Binder design for a DUF4142 domain-containing protein

The target is a DUF4142 domain-containing protein from Burkholderiales.

Target sequence: MGELAGADKDFLENAAQSGHFEIEGSKLALEKSGNADVKTFAQKMIDEHGKVGAALATLAKQKGYDAPSGPSLMQQAKLKTLDMSDDGFDKRYAEMVGVTAHEDAVTLFRKASEEAKDPDVKAFAAKTLPALKEHLTASRALQSKVGGGK

Starting binder sequence: DVEEEAEEEVREFLREQEEEFEEEIYEDIDDDDEDEFLMRLLLRLVKRFQEFVERHESPEAREFLANNEERFLERFYRIYKRLRKRYRRYKRR

Computed backbone of the complex, before any changes:
Amino acid sequence: MGELAGADKDFLENAAQSGHFEIEGSKLALEKSGNADVKTFAQKMIDEHGKVGAALATLAKQKGYDAPSGPSLMQQAKLKTLDMSDDGFDKRYAEMVGVTAHEDAVTLFRKASEEAKDPDVKAFAAKTLPALKEHLTASRALQSKVGGGK
Amino acid sequence: DVEEEAEEEVREFLREQEEEFEEEIYEDIDDDDEDEFLMRLLLRLVKRFQEFVERHESPEAREFLANNEERFLERFYRIYKRLRKRYRRYKRR
């Protein structure tokens, strides 16, 4: 069968939207944060999610699916609230774009790495998962620095 | 015609949501900080809008609403800004 299973298509859609969310949120951080650790993390997110997003778009196209070119509606709303943050920007960024988004991404990619029906989708998820786990670890470290966490 | 009716339904939906959210500001239900409170309202508005679109019986209306998502986000943003002004006026008296 050369056609994508519905779950594989859902993975590609959600993964694309999540990557766009990471990139757009991190661009806001470069504009709004004065914290060097936040800016270093944000630039890394733009660079690495940019590469992952390009690979994902190419894979999706090869499977006959045009992946989303931007965040979901809910993610766009979250970006707006982040953009409107005053003194709490760094803390909200580290929590929302850093930790929470990467926890969701690790869960999403782990499931696809184990359960995807299309072997190219499965391999893409498996190949990408280690980087997402590293991002999650880095985001937790960032959250601790900007939120005064333990 | 379908588009005009869908637009009017969105306007009514948004008016009703804003009225409800204004009441929540004055009822002092939460002691959360301003940004957390208003962020939750905005995200709830977006979720309710997505459900409103999903439950619409007309495929043509659903397609119109989905294709105009960014315009409706701007309206949600204007509601958010109005609620923020009212929150600050009320909570900082």

All structures and binding outcomes here are predictions from modeling, not measurements.

What happens when the starting binder takes L43S and V46L in its second helix?

Result: The candidate comes out far behind in the prediction, with no reliable placement on the target. Binder L43 lies against target M74, A77 and K78, and binder V46 against target L73 and M74. Small, polar serine probably gives up hydrophobic contact, while leucine may crowd the valine's site. The starting design remains the running best.

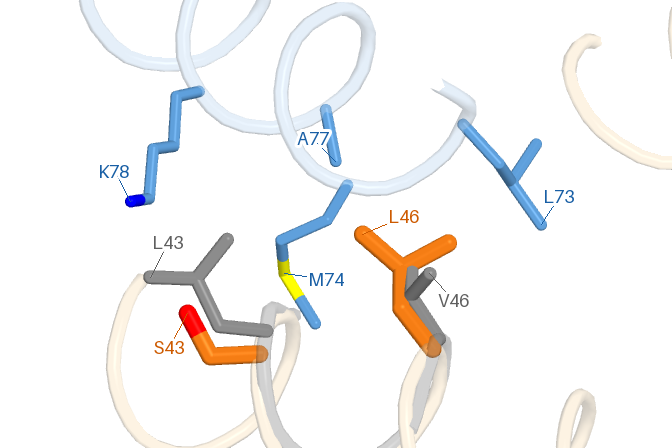
L43S and V46L laid onto the earlier pose, with old side chains gray, new ones orange and target L73, M74, A77 and K78 blue. Here and below, any dashes link polar atoms that lie close in one sampled model; only those that persist from model to model count as bonds in the text.

How does the binder fare with E36G in helix 2 and Y80L in helix 3?

Result: It is predicted to bind better, and both changes enter the running best. Position 36 only grazes target R92 before and after, and leucine loses the tyrosine's contact with target M84. Elsewhere, binder E70 gains packing and a hydrogen bond with target Q76, and binder E74 forms a salt bridge with target K80. The benefit may therefore be indirect.

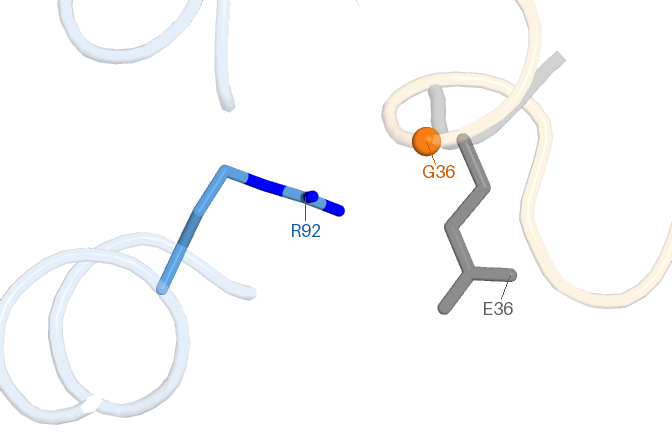
Binder E36G beside target R92.

What about E69L and E70D, neighbors in helix 3?

Result: By the model, this candidate is much less likely to bind, and its position is uncertain. In the running best, E69 rests on target L73 and E70 hydrogen-bonds to target Q76. Aspartate keeps the charge but may be too short to reach, though the leucine could also be responsible. Neither is kept.

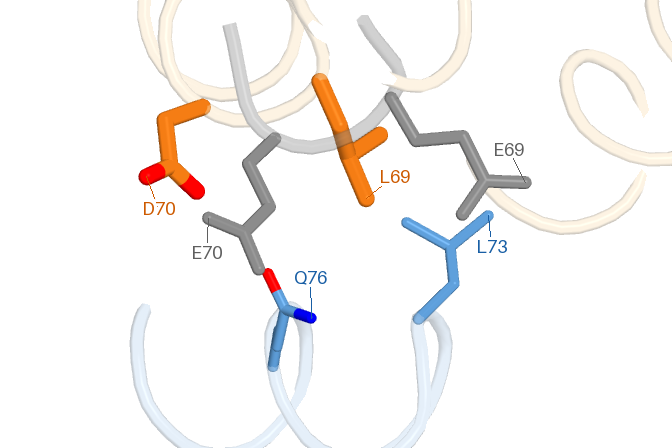
Binder E69L and E70D near target L73 and Q76.

What follows from Q50H in helix 2 with E74L in helix 3?

Result: The pair is computed to be strongly unfavorable and is dropped. No dependable complex emerges. Leucine cannot make the salt bridge from binder E74 to target K80, and a rigid histidine ring may fit against target L73 less easily than flexible glutamine.

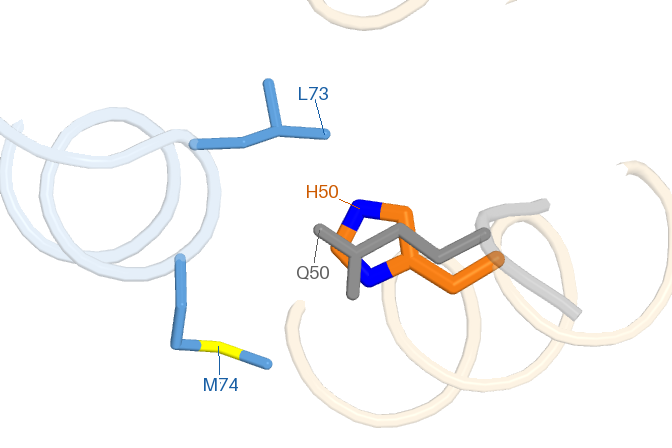
Binder Q50H near target L73 and M74.

How does L42R in helix 2 do alongside E70D?

Result: The candidate is predicted to bind far worse and is set aside, with no clear docking position. Binder L42 sits against target A77 and T81, small residues that offer arginine no countercharge. Burying a charge there is probably costly, but E70D may again disturb the contact with target Q76.

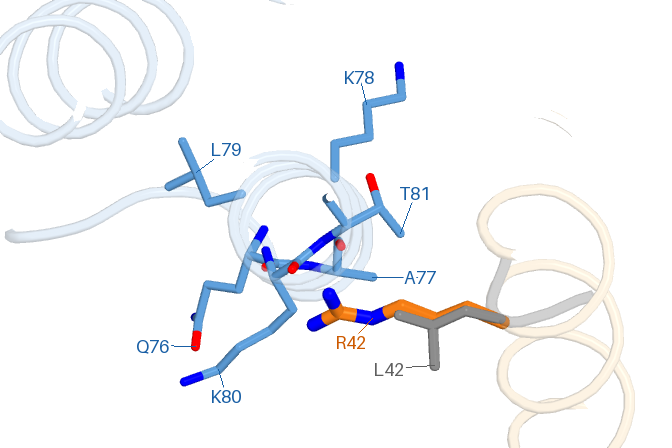
Binder L42R laid onto the earlier pose, near target A77, K78, K80 and T81.

What is the effect of L38M and L42M, a turn apart in helix 2?

Result: This candidate comes out ahead in the prediction and becomes the running best. Binder M38 only brushes target T81 and M84, whereas the leucine rested on M84. Binder M42 keeps target A77 but loses T81. Meanwhile, binder M39 gains target K78 and M96, and binder L73 gains target K80. Binder L43 leaves target A77, and binder Y77 loses a hydrogen bond to target K80's backbone. Flexible methionines may let the helices settle differently, though neither can be credited alone.

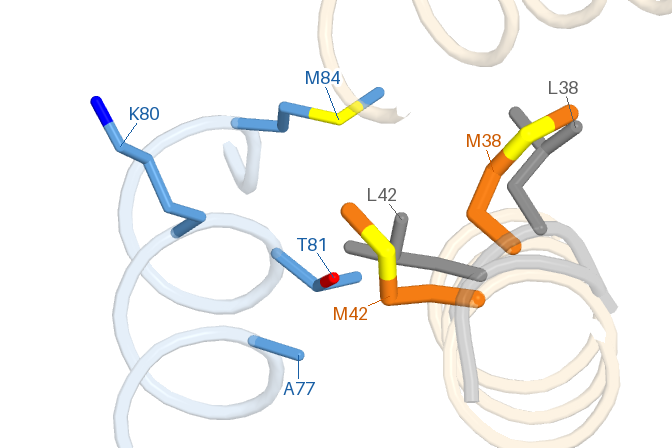
Binder L38M and L42M beside target A77, K80, T81 and M84.

What happens with D33A in the loop before helix 2, K47Q in helix 2 and E70P in helix 3?

Result: Binding is predicted to be much worse, so the running best stands. Alanine loses the salt bridge to target R92, and proline loses the contact with target Q76 and may distort its own helix. Position 47 stays at the fringe of target M74, making it a less obvious cause.

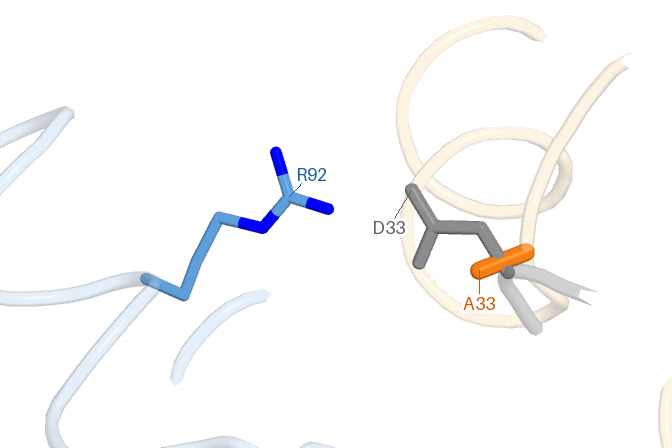
Binder D33A beside target R92.

How do M39F and Q50W in helix 2 fare with E70N?

Result: The candidate falls far behind in the prediction and is discarded, lacking a trustworthy bound arrangement. Binder M39 fits among target K78, T81 and M96, while binder Q50 meets target L73. Bulky rings may crowd either site, and asparagine shortens the reach toward target Q76.

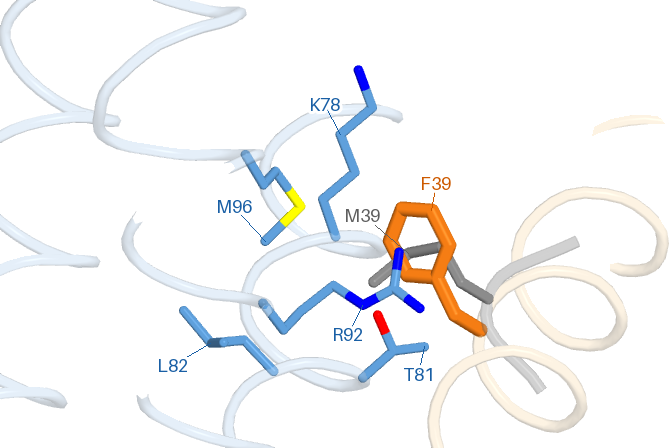
Binder M39F near target K78, T81, L82, R92 and M96.

What does the model make of D33L combined with L73T and R88E in helix 3?

Result: It finds the candidate much less likely to bind and cannot place it with confidence. None of the changes is kept. Binder L73 spans target L73, Q76, A77 and K80, a patch that threonine probably covers poorly. D33L also removes the charge paired with target R92, and R88E turns a salt-bridge partner of target D86 into a like charge.

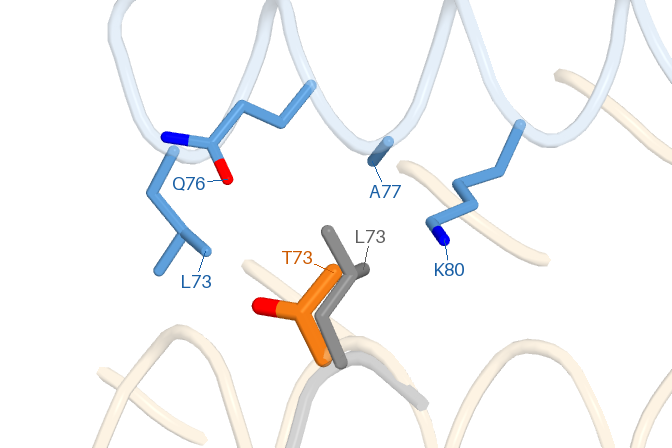
Binder L73T near target L73, Q76, A77 and K80.

What comes of S58N, in the loop after helix 2, with R84Q in helix 3?

Result: The combination is computed to be highly unfavorable and is not kept. Position 58 has no lasting target contact in either form. Binder R84 lies against target M84 and hydrogen-bonds to its backbone, whereas glutamine only skims it. Binder M39 also loses target K78, and binder L80, which touches target M84 in the running best, loses that contact. Binder M42 gains target T81, and binder L43 and V46 gain target A77, suggesting a shift in seating.

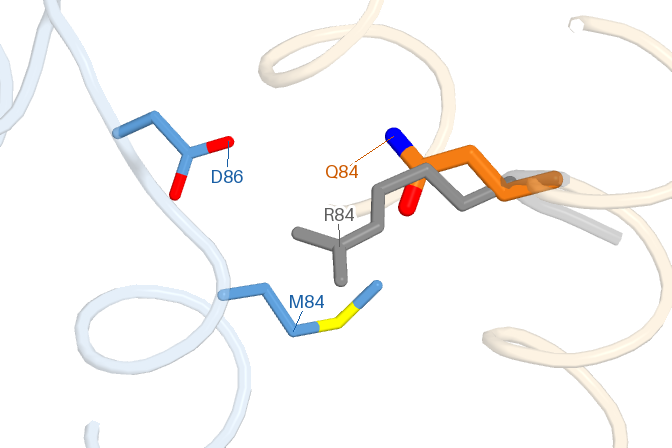
Binder R84Q near target M84 and D86.

And if R84Q is paired with Q17N in helix 1?

Result: This candidate is predicted to bind worse than the running best, which stays in place. Position 17 makes no regular target contact. Glutamine again loses the hydrogen bond to target M84, with the same gains and losses nearby. The contacts do not explain why the setback is smaller.

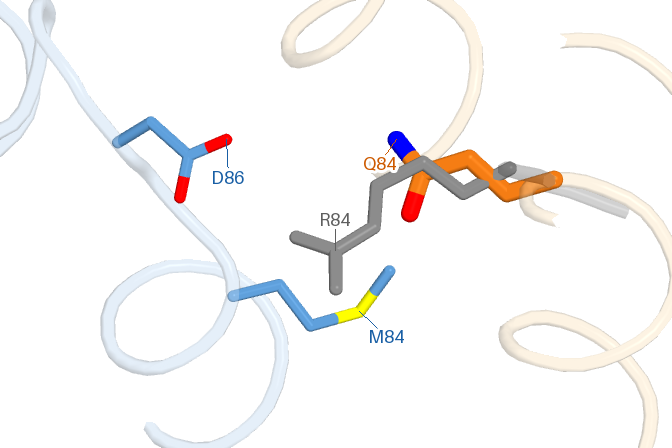
Binder R84Q, from the Q17N candidate, near target M84 and D86.

What if R84Q accompanies the loop change I29L instead?

Result: The candidate comes out about level in the prediction and is not adopted. Position 29 stays clear of the target, but here binder Q84 keeps both the packing and the backbone hydrogen bond with target M84. Arginine thus seems replaceable when this contact survives, although glutamine holds it inconsistently.

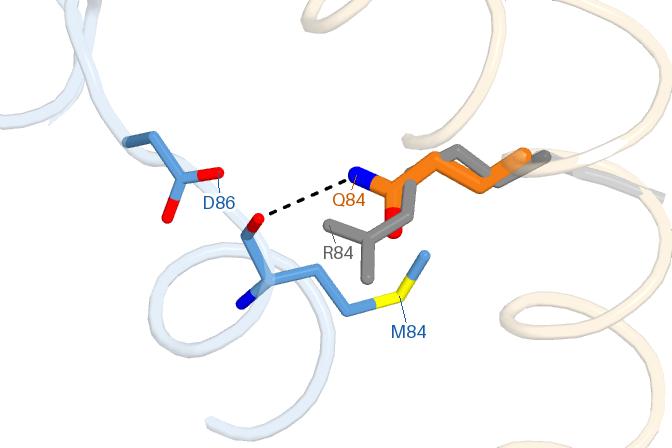
Binder R84Q, from the I29L candidate, near target M84 and D86.

How does the binder do with D33K, E69F and L80V?

Result: It is far less likely to bind, by the model, and finds no convincing position, so the changes are dropped. Lysine puts a positive charge where aspartate paired with target R92. Phenylalanine adds bulk beside target L73, and valine may fall short of target M84. Any of these could contribute.

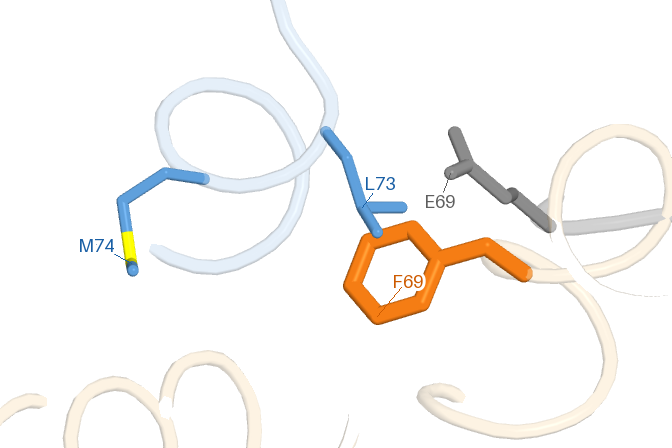
Binder E69F laid onto the earlier pose, near target L73 and M74.

What about D28N in a loop, L43I in helix 2 and Y77V in helix 3?

Result: The set is computed to be favorable and joins the running best. Position 28 remains out of steady contact. Isoleucine preserves the leucine's packing against target M74 and K78, while valine keeps target K80 but gives up M84. Binder K47 now rests on target M74, and binder Q50 leaves target L73. Compact hydrophobic side chains may improve the fit, but the contacts single out no one change.

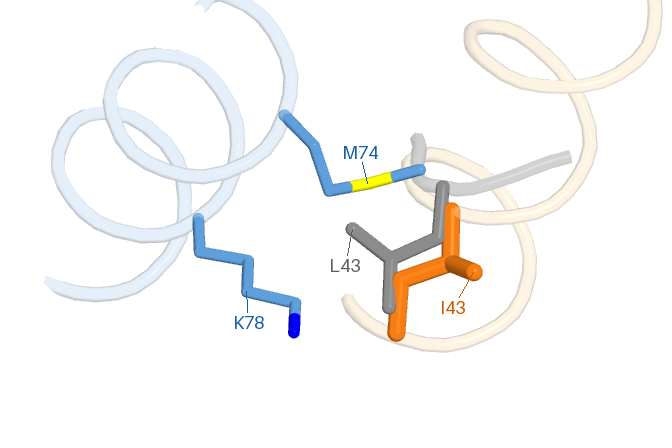
Binder L43I beside target M74 and K78.

What is the effect of the loop change H56V together with E69G?

Result: Predicted binding is about the same, and the running best is retained. Position 56 has no stable target contact either way. Glycine nearly loses touch with target L73, but binder F49 picks that residue up and binder V77 reaches target M84. These contacts may compensate, and the glutamate appears dispensable here.

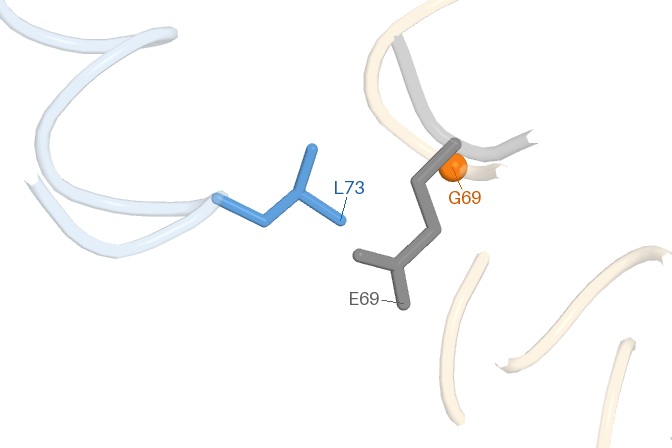
Binder E69G beside target L73.

The overall best design carries D28N, E36G, L38M, L42M, L43I, Y77V and Y80L. It is predicted to bind far better than the start, with a confidently modeled interface.

Final binder sequence: DVEEEAEEEVREFLREQEEEFEEEIYENIDDDDEDGFMMRLMIRLVKRFQEFVERHESPEAREFLANNEERFLERFVRILKRLRKRYRRYKRR

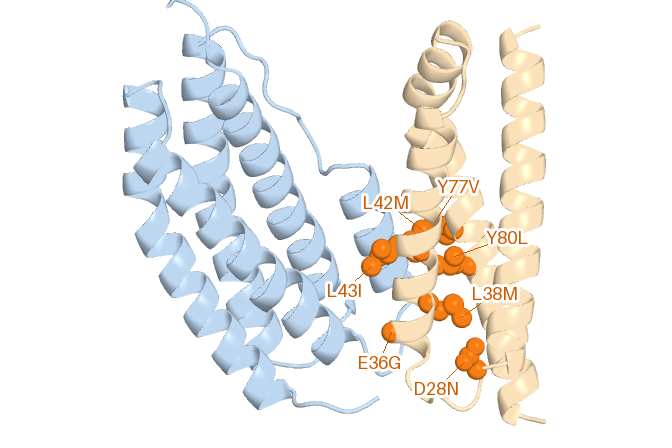
The final complex, with the target pale blue, the binder pale orange and side chains that differ from the start as orange spheres.

The predictions favor a hydrophobic binder face against the target's helical stretch from L73 to M84. Flexible M39 reaches target K78, T81, L82, R92 and M96. Binder M42, I43, V46, L73 and V77 supply aliphatic packing along target L73 to K80, and binder L80 and K81 lie against target M84. Polar partners line the edge: binder D33 pairs with target R92, binder R88 with target D86, and binder D35 hydrogen-bonds to target S85 and the backbone of G88. Binder position 84 appears to need a long hydrogen-bond donor for target M84's backbone.

The predictions argue against polar or charged residues at binder 42, 43 and 73, large rings at 39, 50 and 69, loss of the charges at 33 and 88, and shorter side chains or proline at 70. Each of these was tried alongside other changes, so the individual lessons remain inferences.